Q: What chemical problem does this site on mycobactin synthase protein K, from Mycobacteriaceae, pose?

A: It sets a strand's hydrogen-bonding edge beside helices bearing both greasy and charged side chains, so a binder must cover hydrophobic surface while satisfying polar groups. All structures and binding effects here are predicted by computer, not measured in a laboratory.

Q: The target sequence is: MIGSWHGTDGGYLELYWAAKDLISHYYDADPYDLGLHAAIADLSKVNRGFGPLLLPRIVASVFANEPRCRRIMFDPDHRNTATRRLCEWAGCKFLGEHDTTNRRMALYALEAPTTAA

The starting minibinder is: SSFYDSVHKVVAFERKDVAVLILFAPQGIRILQYPRREAERIVRELRKKHGDRLTVEIEEVPPN

Predicted starting complex, target first:
């Protein structure tokens, strides 16, 4: 059964519709924005070689295969220096730090590449 | 569960002894990391389950 991954040695991440999430209260969300909850840091924790090496490929694949999605959102804790640096390296737009109910997040948006017409 | 019954595309990035699978379904997108052999077995099982309805793309990522 391929259907479940619980407590695996590799890790599991799920993209969510950002417009239905708390973070949509802090920026002008598009209905098809996708989000990864602190996922860059989570990817790094699961496999240190996975995050920075594979992240650009994962992002490109998501944009290519979900064309309605124009942006992928990241919301690391404001103190998560490693994830914030990775967002900056990836070319994300910084959308400010925002206090939520239980943490202060740094909000980043990675925009889909513009396709030549 | 119903997610795996609805998967229509798998993109796999393989690097040394690990692989990342990206599973695309109408319900959403799941990203899974497995040992390479297990990922390859999962892909074969998905192909067996879905046949021609499944698109599979596999890319070898060079070690660095």
């Amino acid at each position: 059964m391929i259907g479940s991954w619980h407590g695996t040695d590799g890790g599991y991440l799920e993209l969510y519709w950002a417009a239905k999430d708390l973070i949509s209260h802090y920026y002008d969300a598009d209905p098809y924005d996708l989000g990864l909850h602190a996922a860059i840091a989570d990817l790094s924790k699961v496999n240190r070689g996975f995050g920075p090496l594979l992240l650009p490929r994962i992002v490109a694949s998501v944009f290519a295969n979900e064309p309605r999605c124009r942006r992928i959102m990241f919301d690391p804790d404001h103190r998560n220096t490693a994830t914030r640096r990775l967002c900056e390296w990836a070319g994300c737009k910084f959308l400010g730090e925002h206090d939520t109910t239980n943490r202060r997040m740094a909000l980043y948006a990675l925009e889909a590449p513009t396709t030549a017409a | 569960s119903s997610f795996y019954d609805s998967v229509h595309k798998v993109v796999a990035f393989e690097r040394k002894d690990v692989a990342v699978l990206i599973l695309f379904a109408p319900q959403g997108i799941r990203i899974l990391q497995y040992p390479r052999r297990e990922a390859e077995r999962i892909v074969r099982e998905l192909r067996k389950k879905h046949g021609d309805r499944l698109t599979v793309e596999i890319e070898e990522v060079p070690p660095n």

How do they meet?

A: The binder's third strand pairs with target Gly11, Leu13 and Leu15, while its first two strands lie against the target helix carrying Leu54 through Asn65. Each round of swaps is compared with the incumbent, the best design so far.

Q: What happens with p.Phe13Tyr and p.Leu32Ser, in the binder's first and third strands?

A: Predicted affinity is lower. Phe13 rests on target Arg57 and Ser61, and tyrosine adds hydrogen bonds to both. Serine, however, only grazes target Trp5 and Tyr12, which Leu32 covers. The lost hydrophobic packing may outweigh the new bonds.

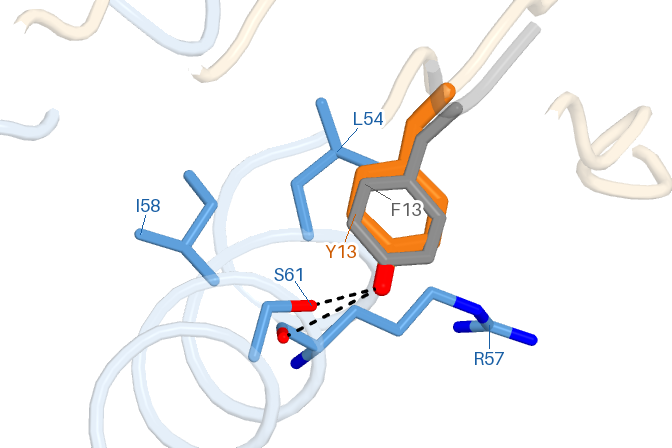
Binder p.Phe13Tyr by target Leu54, Arg57, Ile58 and Ser61, with the old side chain gray, the new one orange and target residues blue. These views use one predicted model apiece and draw its polar contacts as dashes; the text goes by what most predictions agree on, which may be fewer bonds.

Q: And p.Phe13Gly with p.Glu59Lys?

A: The pair is expected to hurt badly, and no reliable complex emerges. Glycine removes the ring lying on the target helix, while lysine puts a positive charge where the fourth strand's Glu59 forms a salt bridge with target Arg57. Either could be responsible.

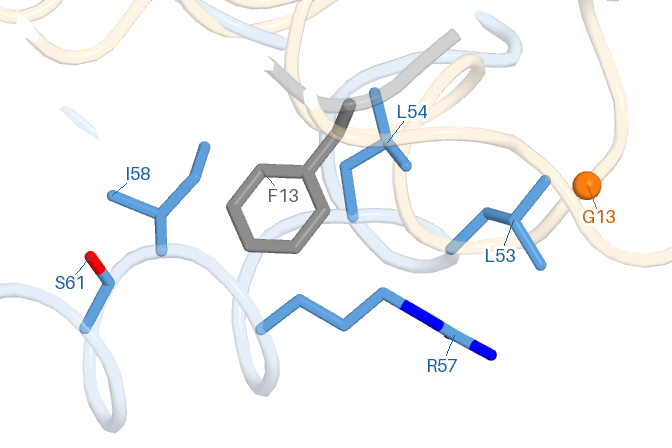
Binder p.Phe13Gly, overlaid on the incumbent's pose, near target Leu54, Arg57 and Ser61.

Q: What about p.Ile22Thr and p.Arg30Trp, in the second and third strands?

A: This variant is predicted to bind worse. Ile22 packs against target Ile58, which the smaller, more polar threonine hardly reaches. Tryptophan still leans on target Tyr12 but loses Arg30's hydrogen bond to it.

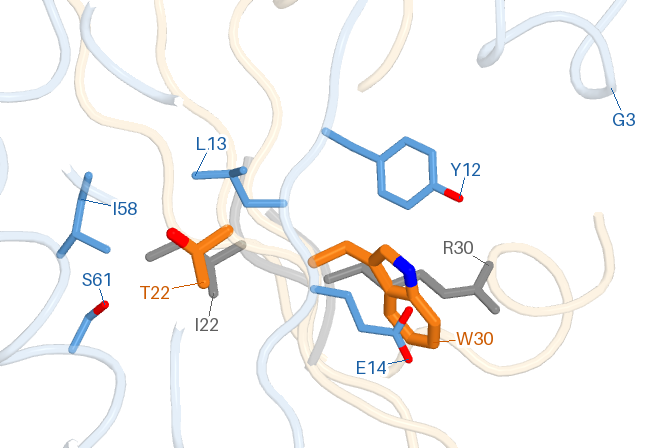
Binder p.Arg30Trp and p.Ile22Thr with target Tyr12, Glu14, Ile58 and Ser61.

Q: How do p.Phe24Pro and p.Glu45Asp fare?

A: The predicted effect is strongly negative, with no dependable pose. In the incumbent, Phe24 meets target Asn65, and Glu45, in the second helix, meets target Ile2. Aspartate shortens that reach; proline removes both a ring and a backbone NH, possibly disrupting the second strand.

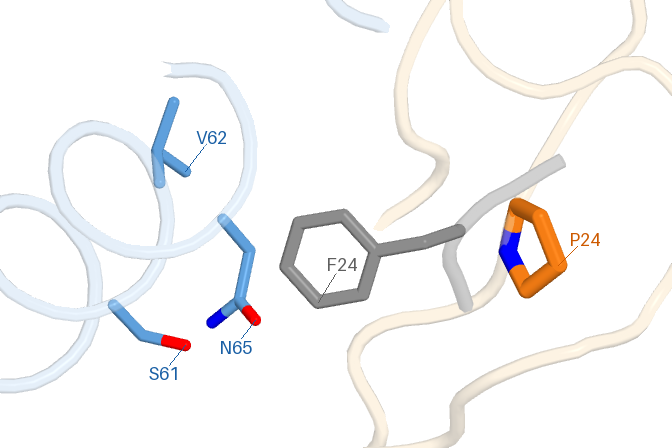
Binder p.Phe24Pro, overlaid on the incumbent's pose, beside target Ser61, Val62 and Asn65.

Q: What follows from p.Gln33Phe, in the third strand, and p.Pro62Ile, near the C-terminus?

A: Predicted affinity is higher, and both swaps enter the incumbent. Gln33 touches target Gly10 and Phe50; phenylalanine keeps its backbone bond to target Gly11 and nestles against target Tyr12, Leu13, Leu43 and Val46. Position 62 only brushes target Arg57 either way, so the ring's hydrophobic fit is the likelier cause. Binder Arg30 also trades its hydrogen bond for a salt bridge with target Glu14.

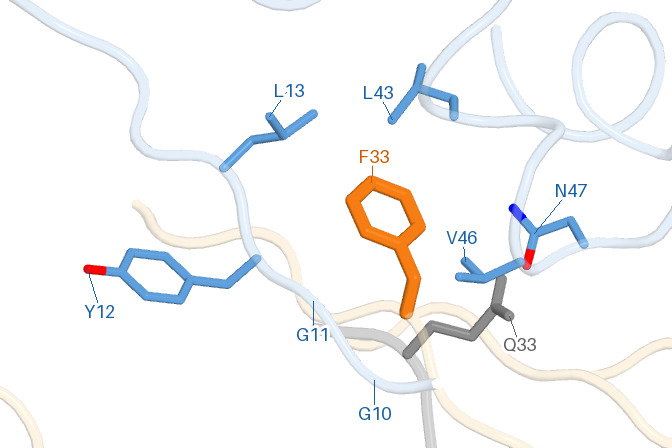
Binder p.Gln33Phe among target Gly11, Tyr12, Leu13, Leu43 and Val46.

Q: Then p.Phe24Pro with p.Phe33Trp?

A: Binding is predicted to be far worse, and the binder finds no convincing placement. Tryptophan may be too bulky for the space Phe33 fills. But proline again removes the ring at 24, now lying on target Val62 and Asn65, and that could suffice.

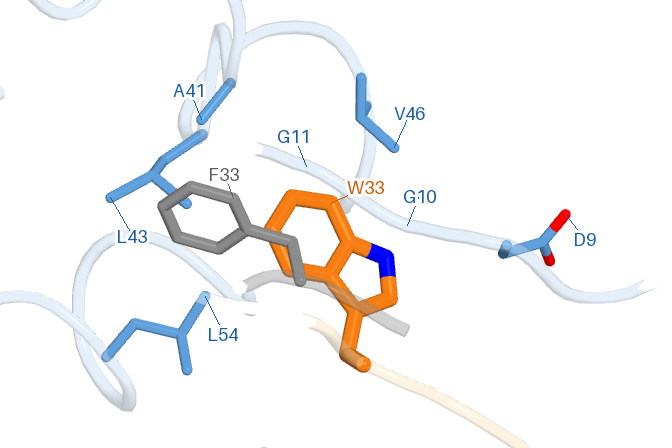
Binder p.Phe33Trp near target Gly10, Gly11, Leu43 and Val46.

Q: And p.Val20Glu with p.Phe24Leu, both in the second strand?

A: These are expected to hurt greatly, leaving the pose uncertain. Val20 sits against target Leu54 and Ile58, where burying a carboxylate would probably be costly. Leucine keeps position 24 hydrophobic but gives up the flat aromatic face.

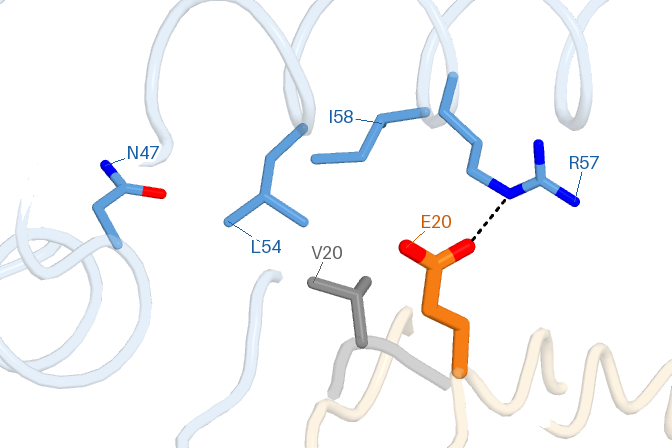
Binder p.Val20Glu near target Leu54, Arg57 and Ile58.

Q: What of p.Ile22Asn and p.Ile31Tyr?

A: Predicted affinity is much lower, again without a trustworthy complex. Asparagine offers a polar amide to the greasy target Ile58. Ile31 bonds through its backbone to target Leu13 and contacts target Leu15, and tyrosine may crowd that strand pairing.

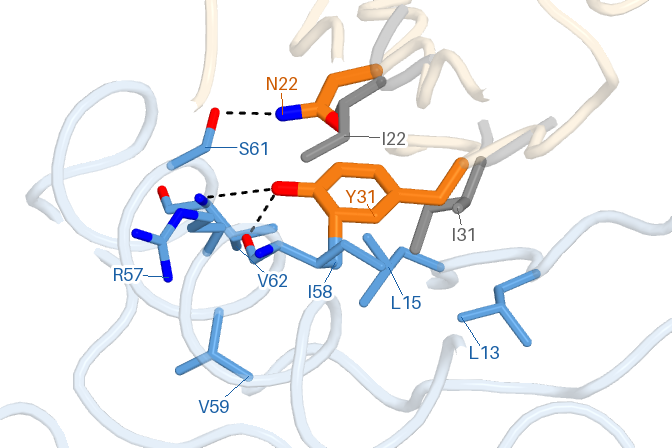
Binder p.Ile31Tyr and p.Ile22Asn with target Leu13, Leu15 and Ile58.

Q: How about p.Ile29Leu, in the third strand, and p.Glu38Ser, in the second helix?

A: The predicted effect is sharply negative. Ile29 has both packing and a backbone bond with target Leu15; leucine loses both and meets target Val62 instead. Position 38 goes from no stable contact to grazing target Asp9. Isoleucine's beta-branched shape, which suits strands, may help hold the pairing.

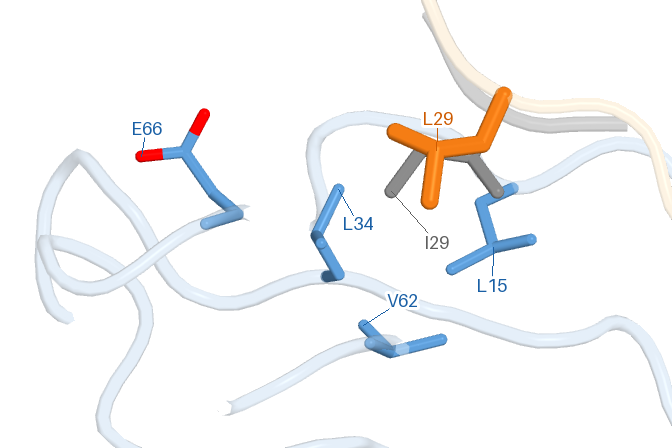
Binder p.Ile29Leu near target Leu15 and Val62.

Q: What do p.Arg30Glu and p.Glu45Val do?

A: They are expected to hurt. Arg30 lies on target Tyr12 and pairs with target Glu14; glutamate does neither, plausibly because like charges repel. Binder Ile29's backbone bond also disappears, while valine gives up only a faint touch on target Trp5.

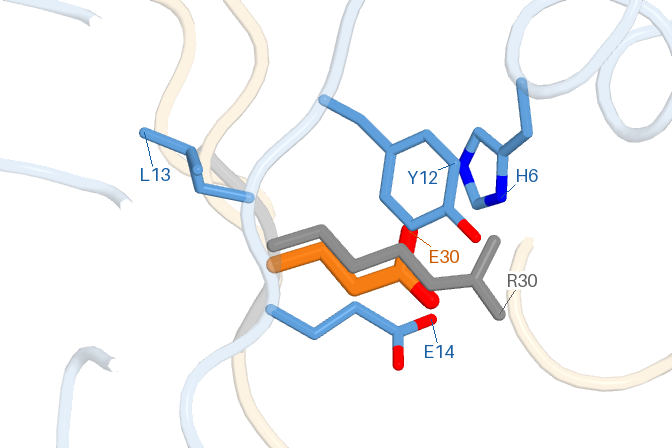
Binder p.Arg30Glu beside target Tyr12 and Glu14.

Q: And p.Leu46Val, in the second helix, with p.Glu59Arg?

A: The design is predicted to bind worse. Position 46 goes from no lasting contact to skimming target Ile2. Arginine at 59 forfeits the salt bridge to target Arg57, so, as with lysine earlier, charge reversal is a reasonable suspect.

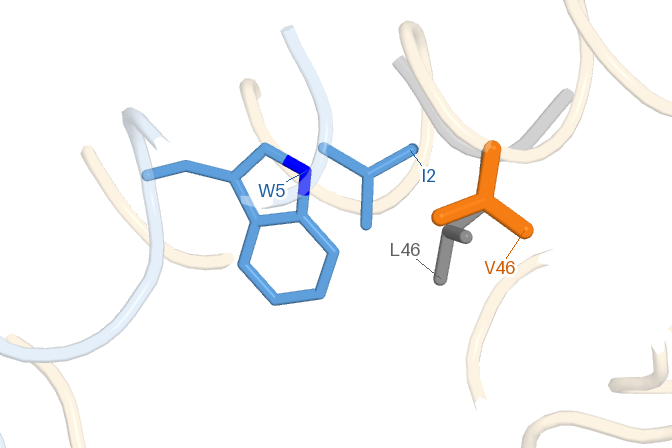
Binder p.Leu46Val near target Ile2 and Trp5.

Q: What comes of p.Val18Arg, in the second strand, and p.Glu38Ile?

A: The predicted effect is positive, and the incumbent takes both. Like valine, arginine packs against target Arg48 and Phe50, though it loses target Asn47 and brings two positive charges together. Neither residue at 38 holds a contact, so local contacts don't explain the gain. Farther off, binder Pro26 and Gln27 gain backbone hydrogen bonds to target Trp17.

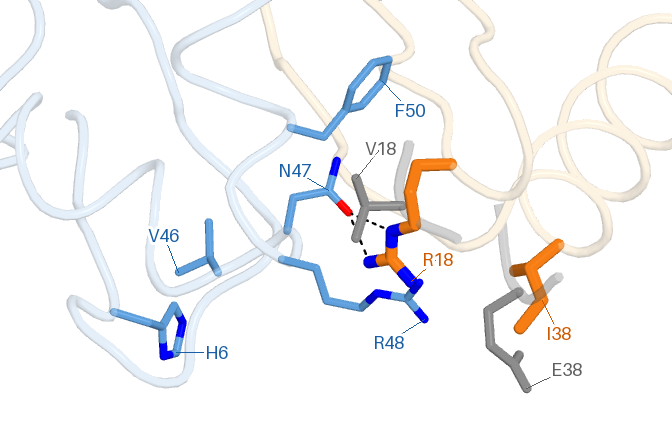
Binder p.Val18Arg and p.Glu38Ile with target Asn47, Arg48 and Phe50.

Q: Now p.Phe13Asp with p.Ile31Leu?

A: Predicted affinity drops steeply. Aspartate forms a salt bridge with target Arg57 but abandons the ring's packing. Leucine keeps the backbone bond and the contact with target Leu15, adding packing on target Leu13 and Ile58. This suggests that a charge pair poorly replaces Phe13.

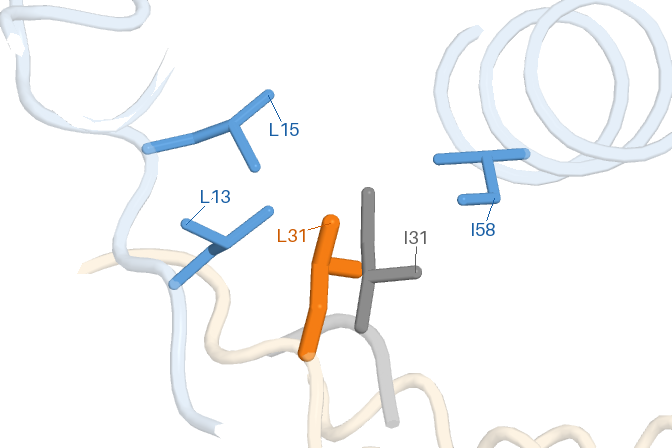
Binder p.Ile31Leu against target Leu13, Leu15 and Ile58.

Q: And p.Ala19Glu with p.Phe24Tyr, in the second strand?

A: Predicted binding is worse. Tyrosine retains the packing on target Val62 and Asn65 and adds hydrogen bonds to target Ser61 and Val62. Glutamate loses alanine's light touch on target Phe50, and binder Arg15 and Arg18 lose that ring too, perhaps cancelling the gains.

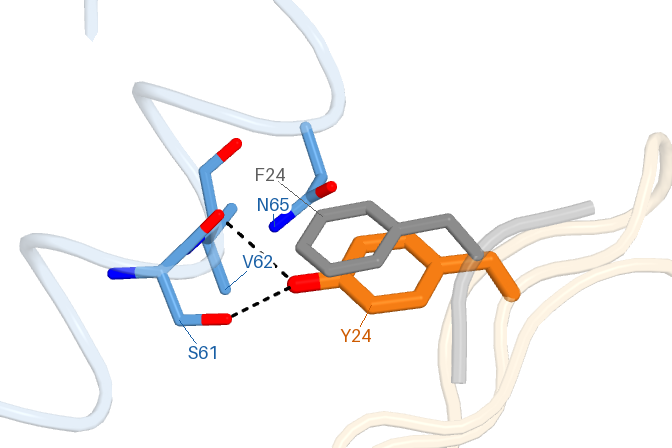
Binder p.Phe24Tyr beside target Ser61, Val62 and Asn65.

Q: What about p.Arg15Val, in a loop, and p.Arg18Glu?

A: Predicted affinity is about unchanged, so the incumbent stays. Valine keeps arginine's contact with target Phe50 and adds target Leu54, while glutamate replaces the like-charge encounter at target Arg48 with a salt bridge. The bonds to target Trp17 vanish, however, which may offset this.

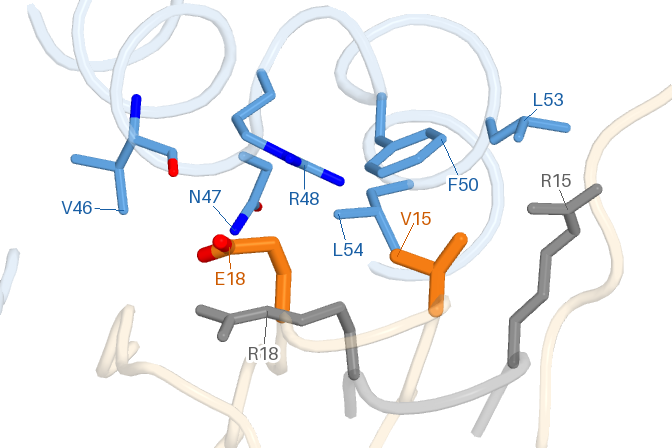
Binder p.Arg18Glu and p.Arg15Val near target Arg48, Phe50 and Leu54.

Q: How do p.Arg30Lys and p.Lys48Glu compare?

A: The predicted effect is negative. Lysine preserves the salt bridge with target Glu14 but loses the packing on target Tyr12, hinting that arginine's flat guanidinium offers more than charge. Position 48, in the second helix, has no persistent target contact in either form.

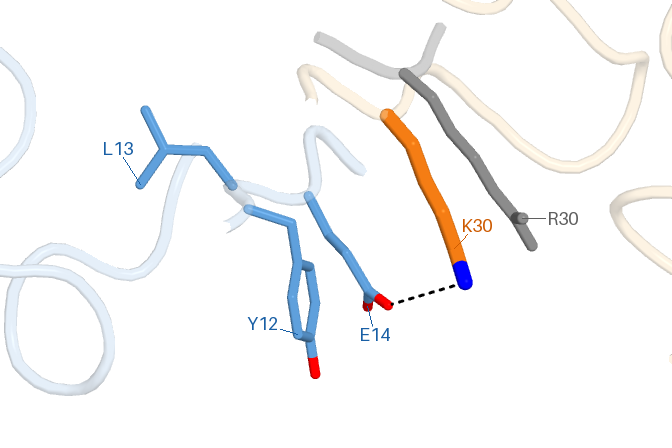
Binder p.Arg30Lys by target Tyr12 and Glu14.

Q: And p.Arg15Gly with p.Ile58Thr, in the fourth strand?

A: The pair is expected to help, and it joins the incumbent. Glycine scarcely meets target Phe50, which arginine packs against, and position 58 stays off the target. Those contacts don't explain the result. A more flexible loop may let the binder resettle: its Phe13 gains target Ile58 and its Val20 gains target Val46, though its Phe33 loses target Leu43.

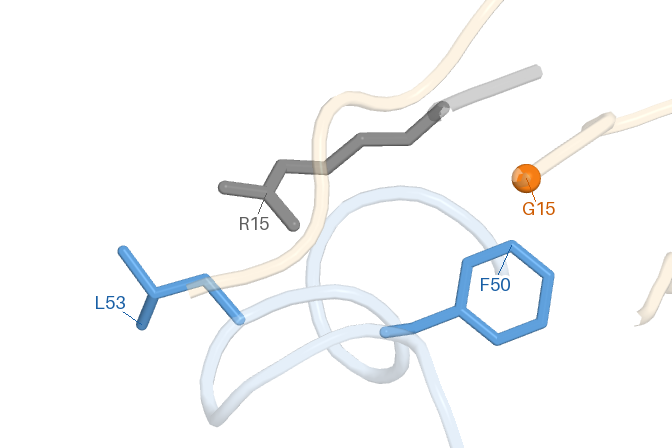
Binder p.Arg15Gly near target Phe50 and Leu53.

Q: Which design is best overall?

A: This one, carrying p.Arg15Gly, p.Val18Arg, p.Gln33Phe, p.Glu38Ile, p.Ile58Thr and p.Pro62Ile. It is predicted to bind far better than the start, with a confidently modelled interface in which binder Arg18 also forms a salt bridge with target Asp9.

Its sequence is: SSFYDSVHKVVAFEGKDRAVLILFAPQGIRILFYPRRIAERIVRELRKKHGDRLTVETEEVIPN

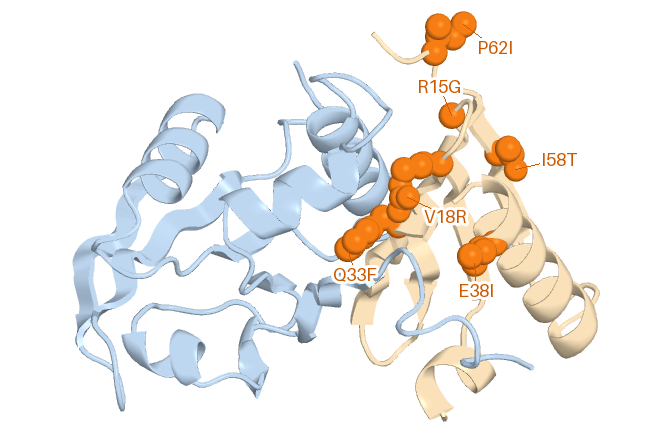
The final complex, with the target pale blue, the binder pale orange and side chains that differ from the start as orange spheres.

Q: What does this target want from a binder?

A: Swaps always come in pairs here, so individual roles are inferred. The predictions favor backbone pairing with target Gly11, Leu13 and Leu15, supported by binder Ile29 and Ile31, with Leu32 covering target Trp5 and Tyr12 and Phe33 reaching target Val46. Along the target helix, they favor phenylalanine at binder positions 13 and 24 and branched hydrophobic residues at 20 and 22. Two charge pairs flank this core: binder Arg30 with target Glu14, and binder Glu59 with target Arg57. Binder position 18 accepts either charge, and 15 needs no large side chain.

The predictions argue against reversing those two charge pairs, putting proline at binder position 24, crowding 31 or 33, or trading hydrophobic packing at 13, 20, 22 or 32 for polar groups.